# Substitutions in a minibinder against a Fis family regulator

The target was a Fis family transcriptional regulator from Pseudidiomarina atlantica.

Target sequence: MANKNQYVGSSVDDLLKETGELAEVNAVALKRVIAWKIEQKMNAEHLSKTKMAALMRTSRSALDRLLDPTNTSVTLHTLDNAARALGKSLRIELA

Starting minibinder: SEERRELRRKLRAARRALRTMKTLLRIRVLVGLGIEIEEDEEIDEEELEEMVREVREENPGEEAAIIVEALRAAFGAIERLKAAIEELEEALS

In silico complex, binder last:
């Protein structure tokens, strides 16, 4: 990877690949944190998965997928629902 | 020309990647940390270090380490993407 190299195109391709991979790693890490915080809230408040899913306005199966540590599929909609269940807001604006 | 079309394609991709990196910084801050950042505001190094401190305090150690590395990498990628965009814009001017 060039550090501050002058680009004509090929170095940009490497950077684009790197940032795409970074986005995937970040999404997985974020999903794991959200899952951990949801489990922490469920334990602290003695909430079932069914009741937690209701608070998130989502299905029990969608919550199970979010909590599954082996599932790396994450959407912004799912993250927004999870954030609302934690009492947070998730604000994402696309330009 | 074909070369000019390729440069435009890369410029659009670099702009999308830049927005994605900024979004990733904003999402991580909002979900676990209680900090809200407007999409078009820049995050400087002082703000990044505050985010890092909050991540370490609010999250399990293993997850916190992953998130901190991701925040630092995204922050660095923003500067590299800005530089690449400038080079592409100059080549197309």
């Amino acid at each position: 990877m060039a550090n501050k190299n002058q680009y004509v195109g090929s170095s940009v391709d490497d950077l684009l690949k790197e940032t795409g991979e970074l986005a995937e790693v970040n999404a997985v890490a974020l999903k794991r944190v959200i899952a951990w915080k949801i489990e922490q809230k469920m334990n602290a408040e003695h909430l079932s998965k069914t009741k937690m899913a209701a608070l998130m306005r989502t299905s029990r199966s969608a919550l199970d997928r979010l909590l599954d540590p082996t599932n790396t599929s994450v959407t912004l909609h799912t993250l927004d629902n999870a954030a609302r269940a934690l009492g947070k807001s998730l604000r994402i604006e696309l330009a | 020309s074909e070369e000019r079309r390729e440069l435009r394609r890369k410029l659009r991709a670099a702009r999308r990647a830049l927005r994605t990196m900024k979004t990733l910084l904003r999402i991580r801050v909002l979900v676990g940390l209680g900090i809200e950042i407007e999409e078009d505001e820049e995050i400087d190094e002082e703000e990044l270090e505050e985010m890092v401190r909050e991540v370490r305090e609010e999250n399990p150690g293993e997850e916190a380490a992953i998130i901190v590395e991701a925040l630092r990498a995204a922050f660095g990628a923003i500067e590299r993407l800005k530089a690449a965009i400038e080079e592409l814009e100059e080549a197309l001017s």

All structures were computer models, and the effects on binding were predicted by evaluating their interfaces, not measured.

## L30T

The starting design served as the first template, the design against which a mutant was compared. Its L30, in helix 1, had no steady contact with the target and was replaced by threonine.

The mutant underperformed in silico and could not be placed reliably on the target. Threonine is less suited to a helix than leucine, which may have mattered, but no lost contact explained the result.

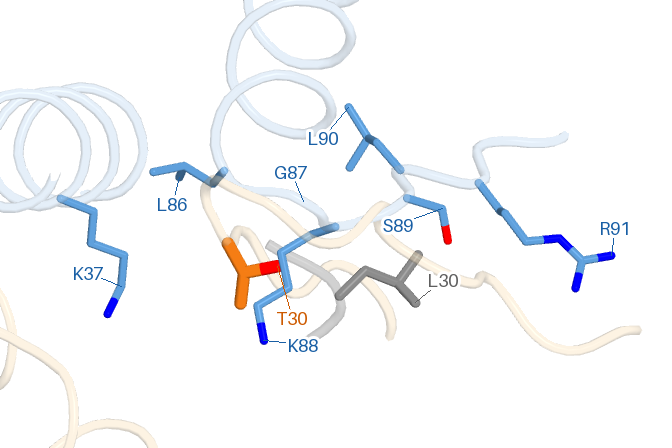
L30T laid onto the template's pose near target K37, G87 and R91, with the old side chain gray, the new one orange and target residues blue. Dashes in these pictures mark polar contacts in a single prediction; only those that persist from model to model count as bonds in the text.

## L81F

Binder L81, in helix 3, rested against target L15 and T19. Phenylalanine in its place weakened the modelled interaction and left the binding pose uncertain. Both side chains are hydrophobic, so shape was the likelier problem: a rigid ring may not have fitted where leucine did.

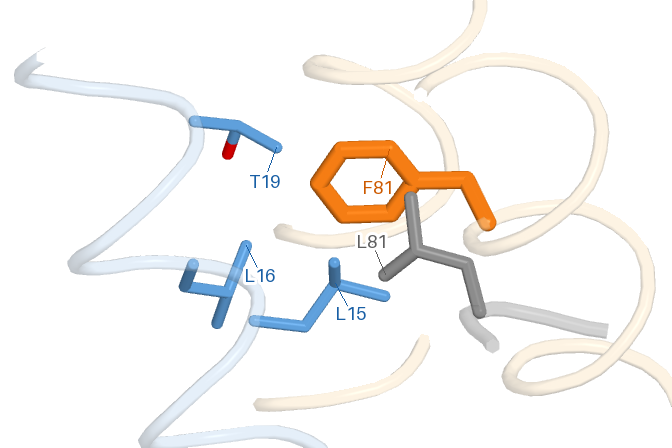
L81F beside target L15, L16 and T19.

## R80Y

Binder R80, also in helix 3, lay against target L15 and formed a salt bridge with target E18. Changing it to tyrosine was expected to hurt binding, and no dependable pose emerged. Arginine offers both a hydrocarbon stem and a positive tip, and tyrosine probably could not replace that combination.

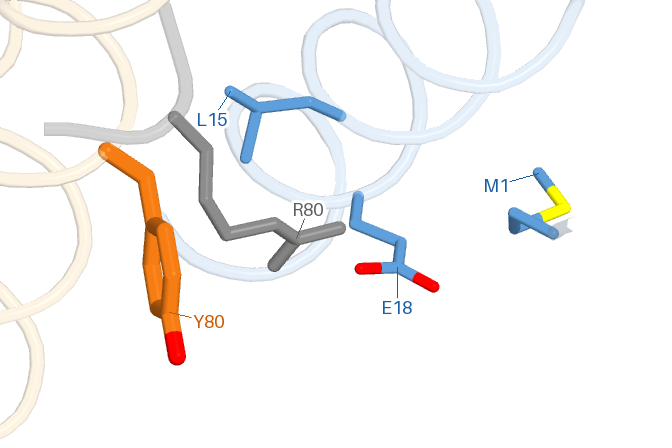
R80Y with target M1, L15 and E18.

## E58R and E69S

The backbone of binder E58, in helix 2, made a hydrogen bond to target K37, while E69 in helix 3 had no consistent partner on the target. They became arginine and serine, respectively.

The modelled interaction grew stronger, and this mutant became the template. Neither new residue held a steady target contact. Elsewhere, binder K10 reached target V12, binder T23 met target L76, and binder E36 formed a salt bridge with target R84. The benefit seemed indirect and could not be assigned to either substitution alone.

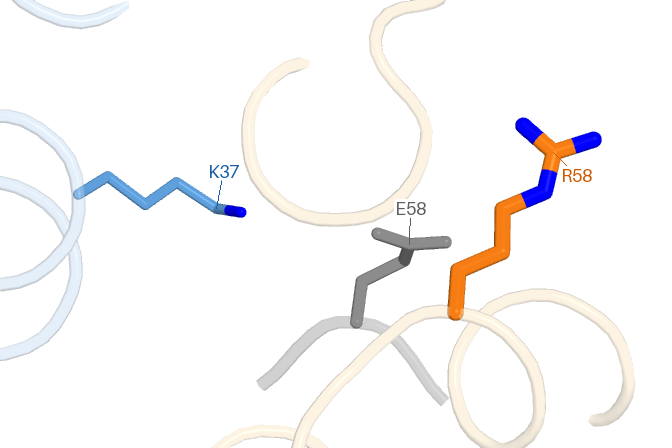
E58R near target K37.

## A70E

Binder A70, in helix 3, only grazed target N26. With glutamate there, the mutant scored below the template in the predictions. E70 made fuller contact with N26, but the cost of fitting a larger, charged group into that space probably outweighed it.

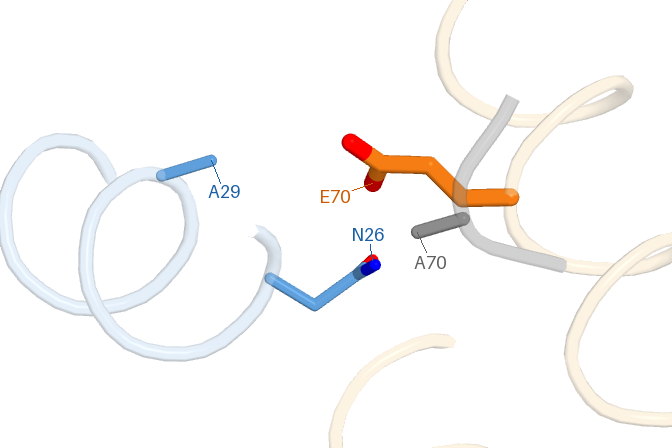
A70E beside target N26 and A29.

## P60V

Binder P60 sat in the loop between helices 2 and 3, with no regular target contact. The valine mutant outperformed the template in silico and replaced it. V60 made no steady contact either, so direct interactions did not account for the gain. Removing proline's backbone constraint may have let the loop settle differently.

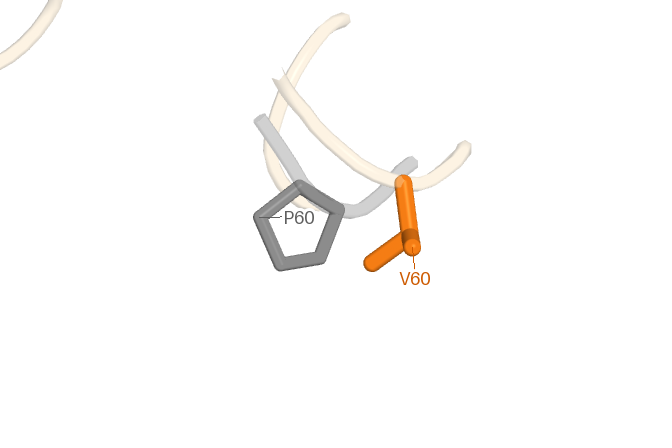
P60V, with the old binder laid onto the new pose and no target residue close enough to draw.

## M51F

Binder M51, a helix 2 residue without a lasting target contact, was exchanged for phenylalanine. Predicted binding was essentially unchanged, and the template was kept. F51 also stayed clear of the target, suggesting that this position could accept another bulky hydrophobic residue.

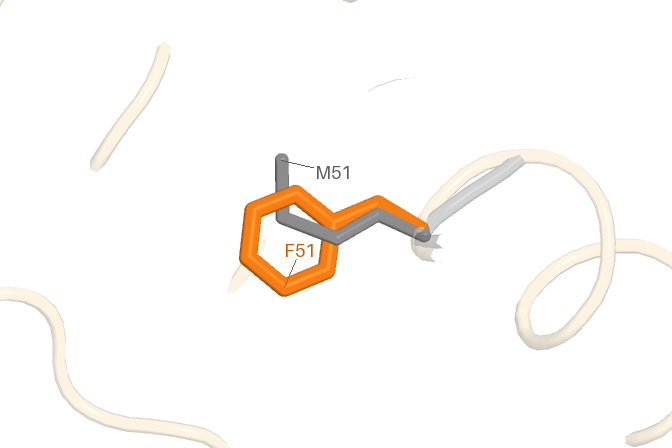
M51F, with the old binder laid onto the new pose and no target residue in drawing range.

## R80N

Binder R80, the partner of target L15 and E18, was this time changed to asparagine. The modelled interaction became much weaker.

N80 still touched L15 and gained contact with target Y7, including a hydrogen bond, but the salt bridge was gone. Binder L24, L30 and E87 also picked up contacts, with target A23, G87 and Y7, respectively. As with tyrosine, the result suggested that a neutral side chain was a poor exchange for a charge that reached E18.

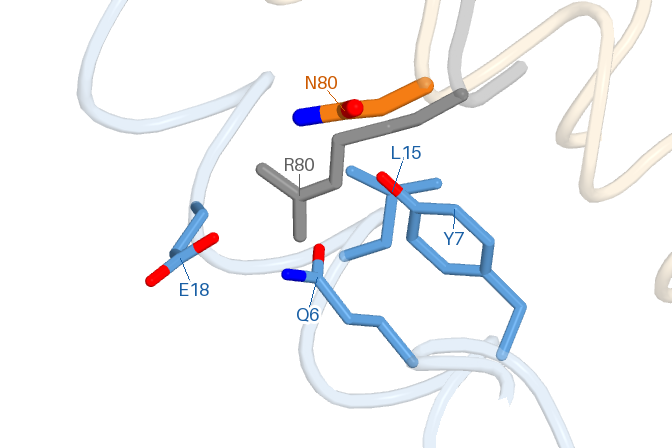
N80 of the R80N mutant and the original arginine among target Q6, Y7, L15 and E18.

## A17N

Binder A17, in helix 1, lightly brushed target L16 and T19. The asparagine mutant fell below the template in predicted binding.

N17 formed hydrogen bonds to T19 and the backbone of L16. Binder T20 and L24 gained contacts, while binder K10, M21 and T23 lost theirs with target G9, T19 and D80, respectively. The larger side chain apparently disturbed the seating of helix 1, and its hydrogen bonds may not have repaid the cost of shedding water.

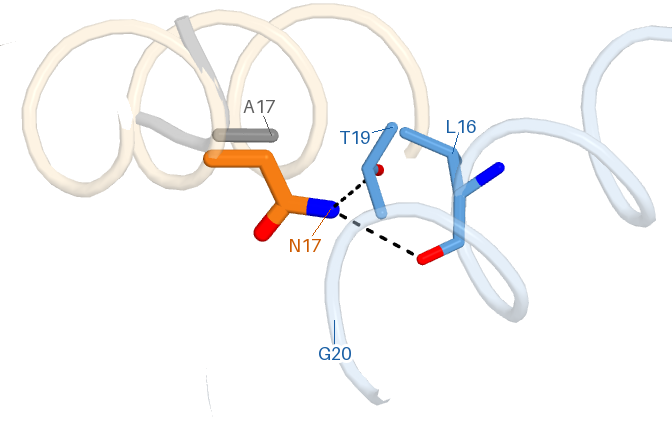
A17N facing target L16, T19 and G20.

## R26F and R80Q

Binder R26, in helix 1, formed a salt bridge with target D80, although it also lay near the positive target R84. It became phenylalanine, while binder R80, which engaged target L15 and E18, became glutamine.

The pair was expected to hurt binding severely, and the model found no convincing pose. Losing both salt bridges was a plausible cause. This agreed with the other R80 mutants but did not isolate the contribution of R26.

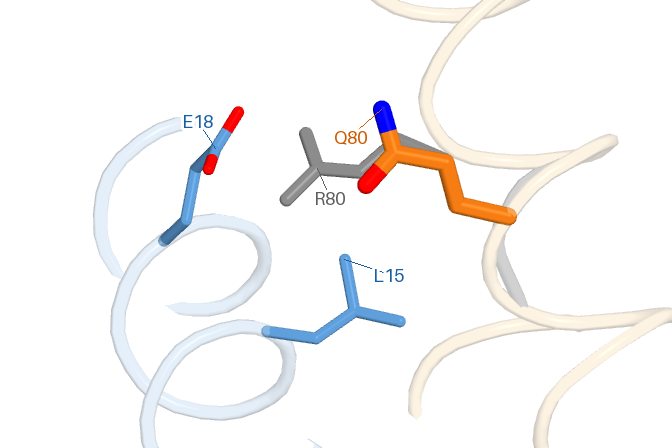
R80Q laid onto the template's pose beside target L15 and E18.

## E36D and A73F

Binder E36, in the loop after helix 1, made only marginal contact with target R84 and R91 in this template, and A73 in helix 3 sat against target L22. They were changed to aspartate and phenylalanine.

This mutant fell far behind in silico. D36 formed a salt bridge with R84, and F73 spread across target E18, T19 and L22, while binder M21 lost contact with L22. The ring may have crowded out its neighbor, though the two substitutions were not tested separately.

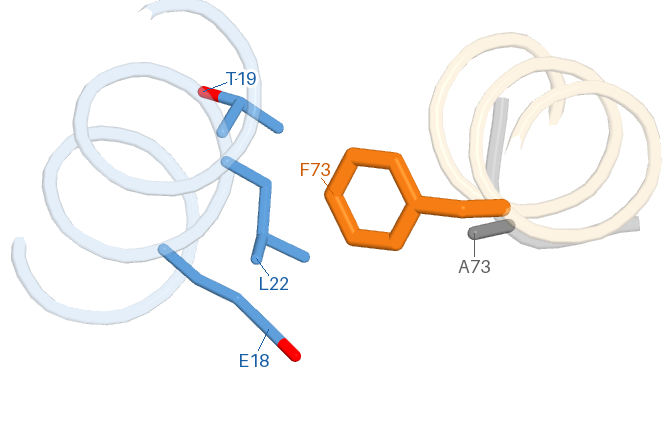
A73F against target E18, T19 and L22.

## R28Q and L88N

Binder R28, in helix 1, hydrogen-bonded to target N26 and leaned on target L30. Binder L88, in helix 3, covered target V8 and V12. With glutamine and asparagine in their respective places, predicted binding held level, and neither substitution was retained.

Q28 kept only the L30 contact and N88 only the V8 contact, and binder T23 parted from target D80. Meanwhile, binder K10 pressed against target D13, binder N59 hydrogen-bonded to target K37, and binder E62 formed a salt bridge with target R32. Gains and losses may have cancelled.

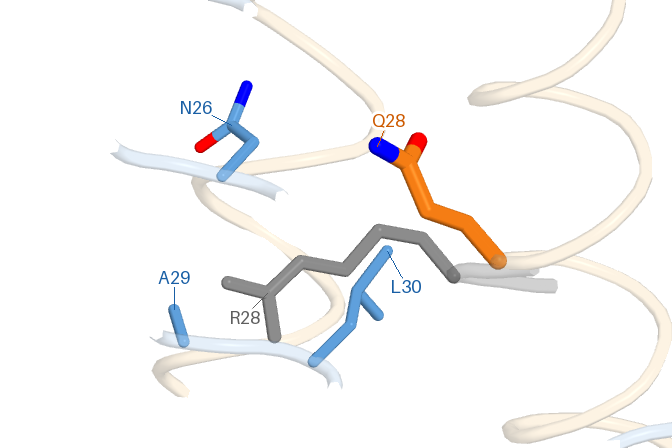
R28Q near target N26, A29 and L30.

## R26N and A77W

Binder R26, paired with target D80, became asparagine. Binder A77, a helix 3 residue just within reach of target T19 and L22, became tryptophan.

The mutant scored far below the template in the predictions and had no trustworthy pose. Removing the salt bridge, forcing a large ring into an alanine's space, or both could have been responsible.

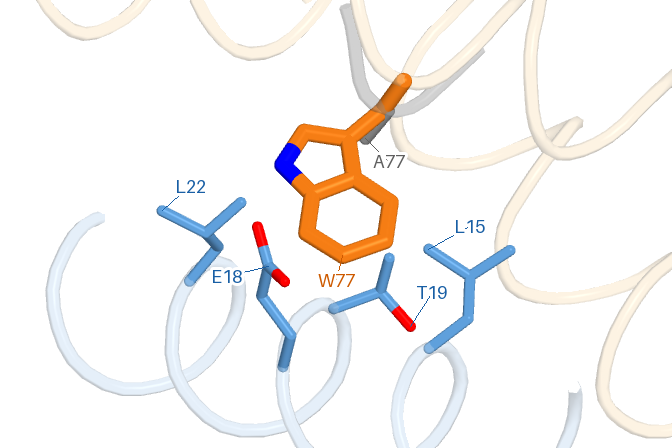
A77W laid onto the template's pose among target L15, E18, T19 and L22.

## L24I

Binder L24, in helix 1, touched target N26 and L76. Its isomer isoleucine made little difference to the modelled interaction and was not adopted. I24 kept both partners and added target A23, but binder T23 and I27 lost touch with L76. The altered branching seemed to redistribute the packing without improving it.

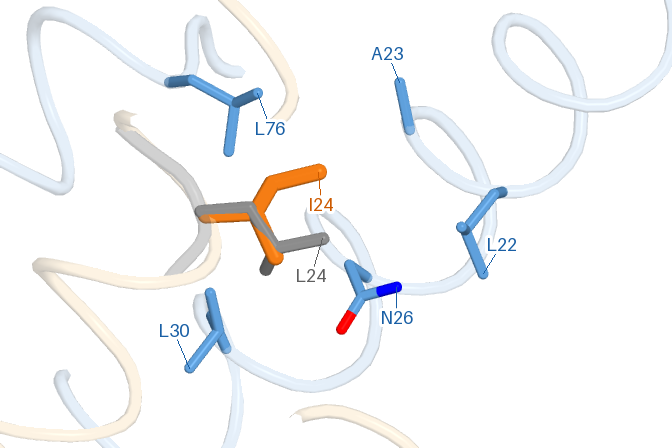
L24I among target L22, A23, N26, L30 and L76.

## E87D

Binder E87, late in helix 3, skimmed target V8. Shortening it to aspartate was expected neither to help nor to hurt, so the template stood. D87 lay more fully against V8, but an acidic group probably had little to gain from a valine.

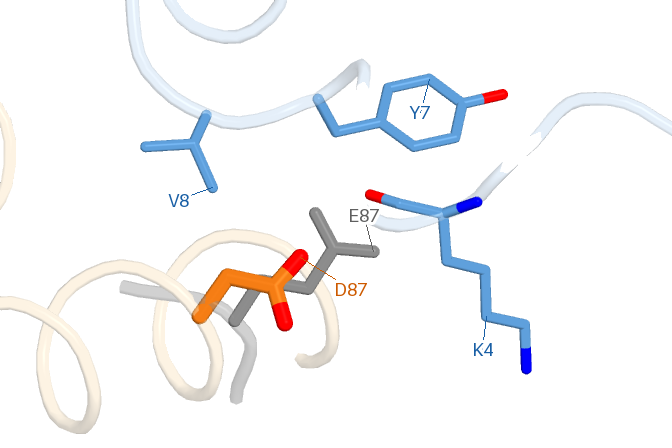
E87D near target K4, Y7 and V8.

## A70V

Binder A70, with its faint contact to target N26, was now replaced by valine. The modelled interaction weakened sharply.

V70 touched target L22 and N26, and the pose shifted. Binder M21 lost target A23, and binder T23 lost target L76 and D80. Binder E63 gained target V33, but binder E39 came close to the like-charged target E93. Since both glutamate and valine did worse than alanine, size was the likely common problem.

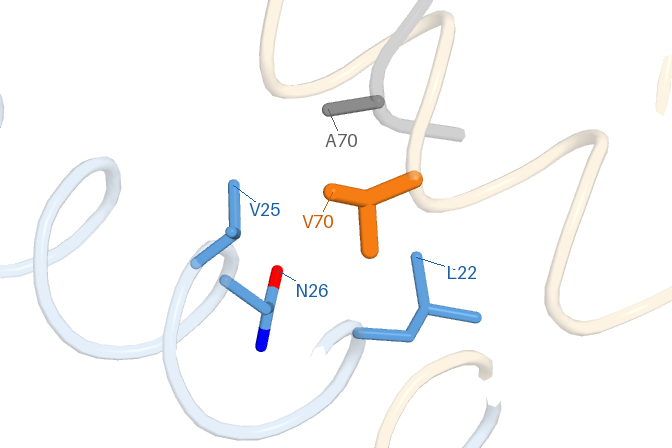
A70V beside target L22, V25 and N26.

## R28A

Binder R28, with its hydrogen bond to target N26 and its contact with target L30, was trimmed to alanine. The mutant outperformed the template in silico and was carried forward.

A28 had no steady target contact. However, binder N59 hydrogen-bonded to target K37, binder E62 formed a salt bridge with target R32, and binder E63 settled against target V33. The N59 and E62 interactions had also appeared in the mutant containing R28Q, suggesting that the long arginine had hindered the approach of helix 3 and its preceding loop. That earlier mutant's lack of gain might have reflected glutamine's remaining bulk or the accompanying L88N.

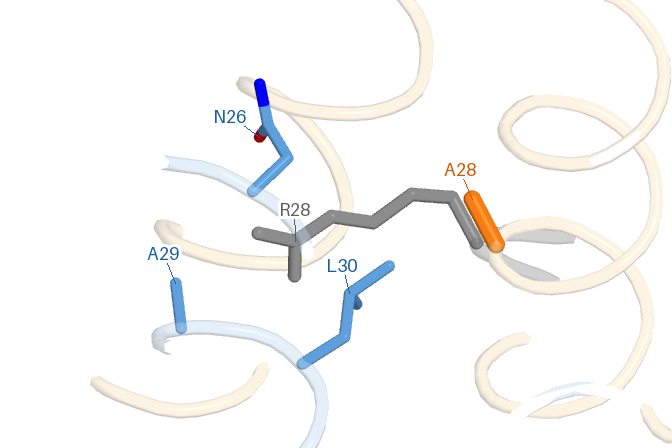
R28A near target N26, A29 and L30.

## K10A and E39D

Binder K10, in helix 1, lay against target G9, hydrogen-bonded to its backbone and formed a salt bridge with target D13. It became alanine, while binder E39, a loop residue with no stable target contact, became aspartate.

The mutant was on a par with the template in silico and was set aside. A10 merely grazed target V12, and D39 remained unengaged. The lysine's polar contacts apparently added little, unless E39D masked their loss.

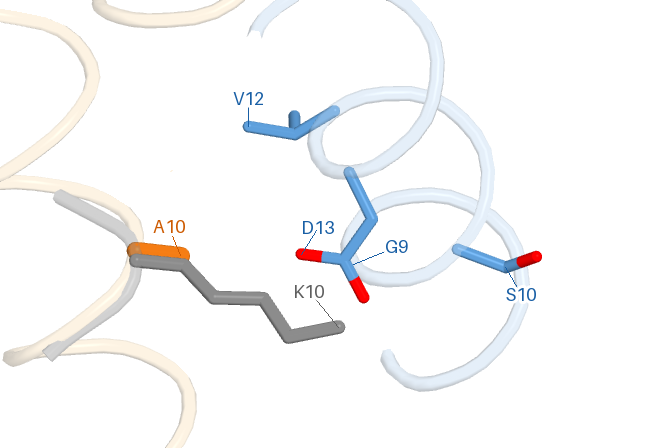
K10A near target G9, S10, V12 and D13.

## What the target favored in a binder

The best design carried R28A, E58R, P60V and E69S. It scored far above the starting design in predicted binding, and its interface was modelled with confidence.

Final minibinder: SEERRELRRKLRAARRALRTMKTLLRIAVLVGLGIEIEEDEEIDEEELEEMVREVRERNVGEEAAIIVSALRAAFGAIERLKAAIEELEEALS

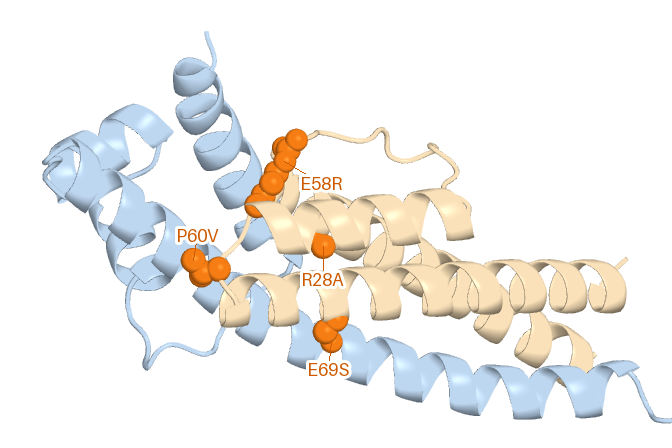
The final complex, with the target pale blue, the binder pale orange and the side chains that differ from the start shown as orange spheres.

The predictions favored an interface carried by binder helices 1 and 3, with largely aliphatic packing. In helix 1, M21 met target T19 and A23, L24 met target N26 and L76, and I27 reached target L30, L76, L79 and D80. Binder L30 now lay against target A83 and R84, and binder V31 against target V33, I34 and K37. In helix 3, I66 met target A29, L30, V33 and W36, L81 met target L15 and T19, and L88 covered target V8 and V12. Leucine was preferred to threonine at binder position 30 and to phenylalanine at 81, while isoleucine was tolerated at 24. Several of the other packing positions were never varied.

Among polar contacts, the predictions most clearly favored arginine at binder position 80, opposite target E18. Binder R26 opposite target D80 also appeared worth keeping, although it was only changed in pairs. Acidic binder E62 and E63 complemented target R32 and K37, with binder N59 adding a hydrogen bond to K37.

Alanine was favored at binder positions 17, 28 and 70 and, less certainly, over aromatic rings at 73 and 77. The models argued against filling these sites merely to add contacts, or neutralizing R80. None of the retained substitutions touched the target steadily, so their predicted benefit most likely came from letting the rest of the binder fit better.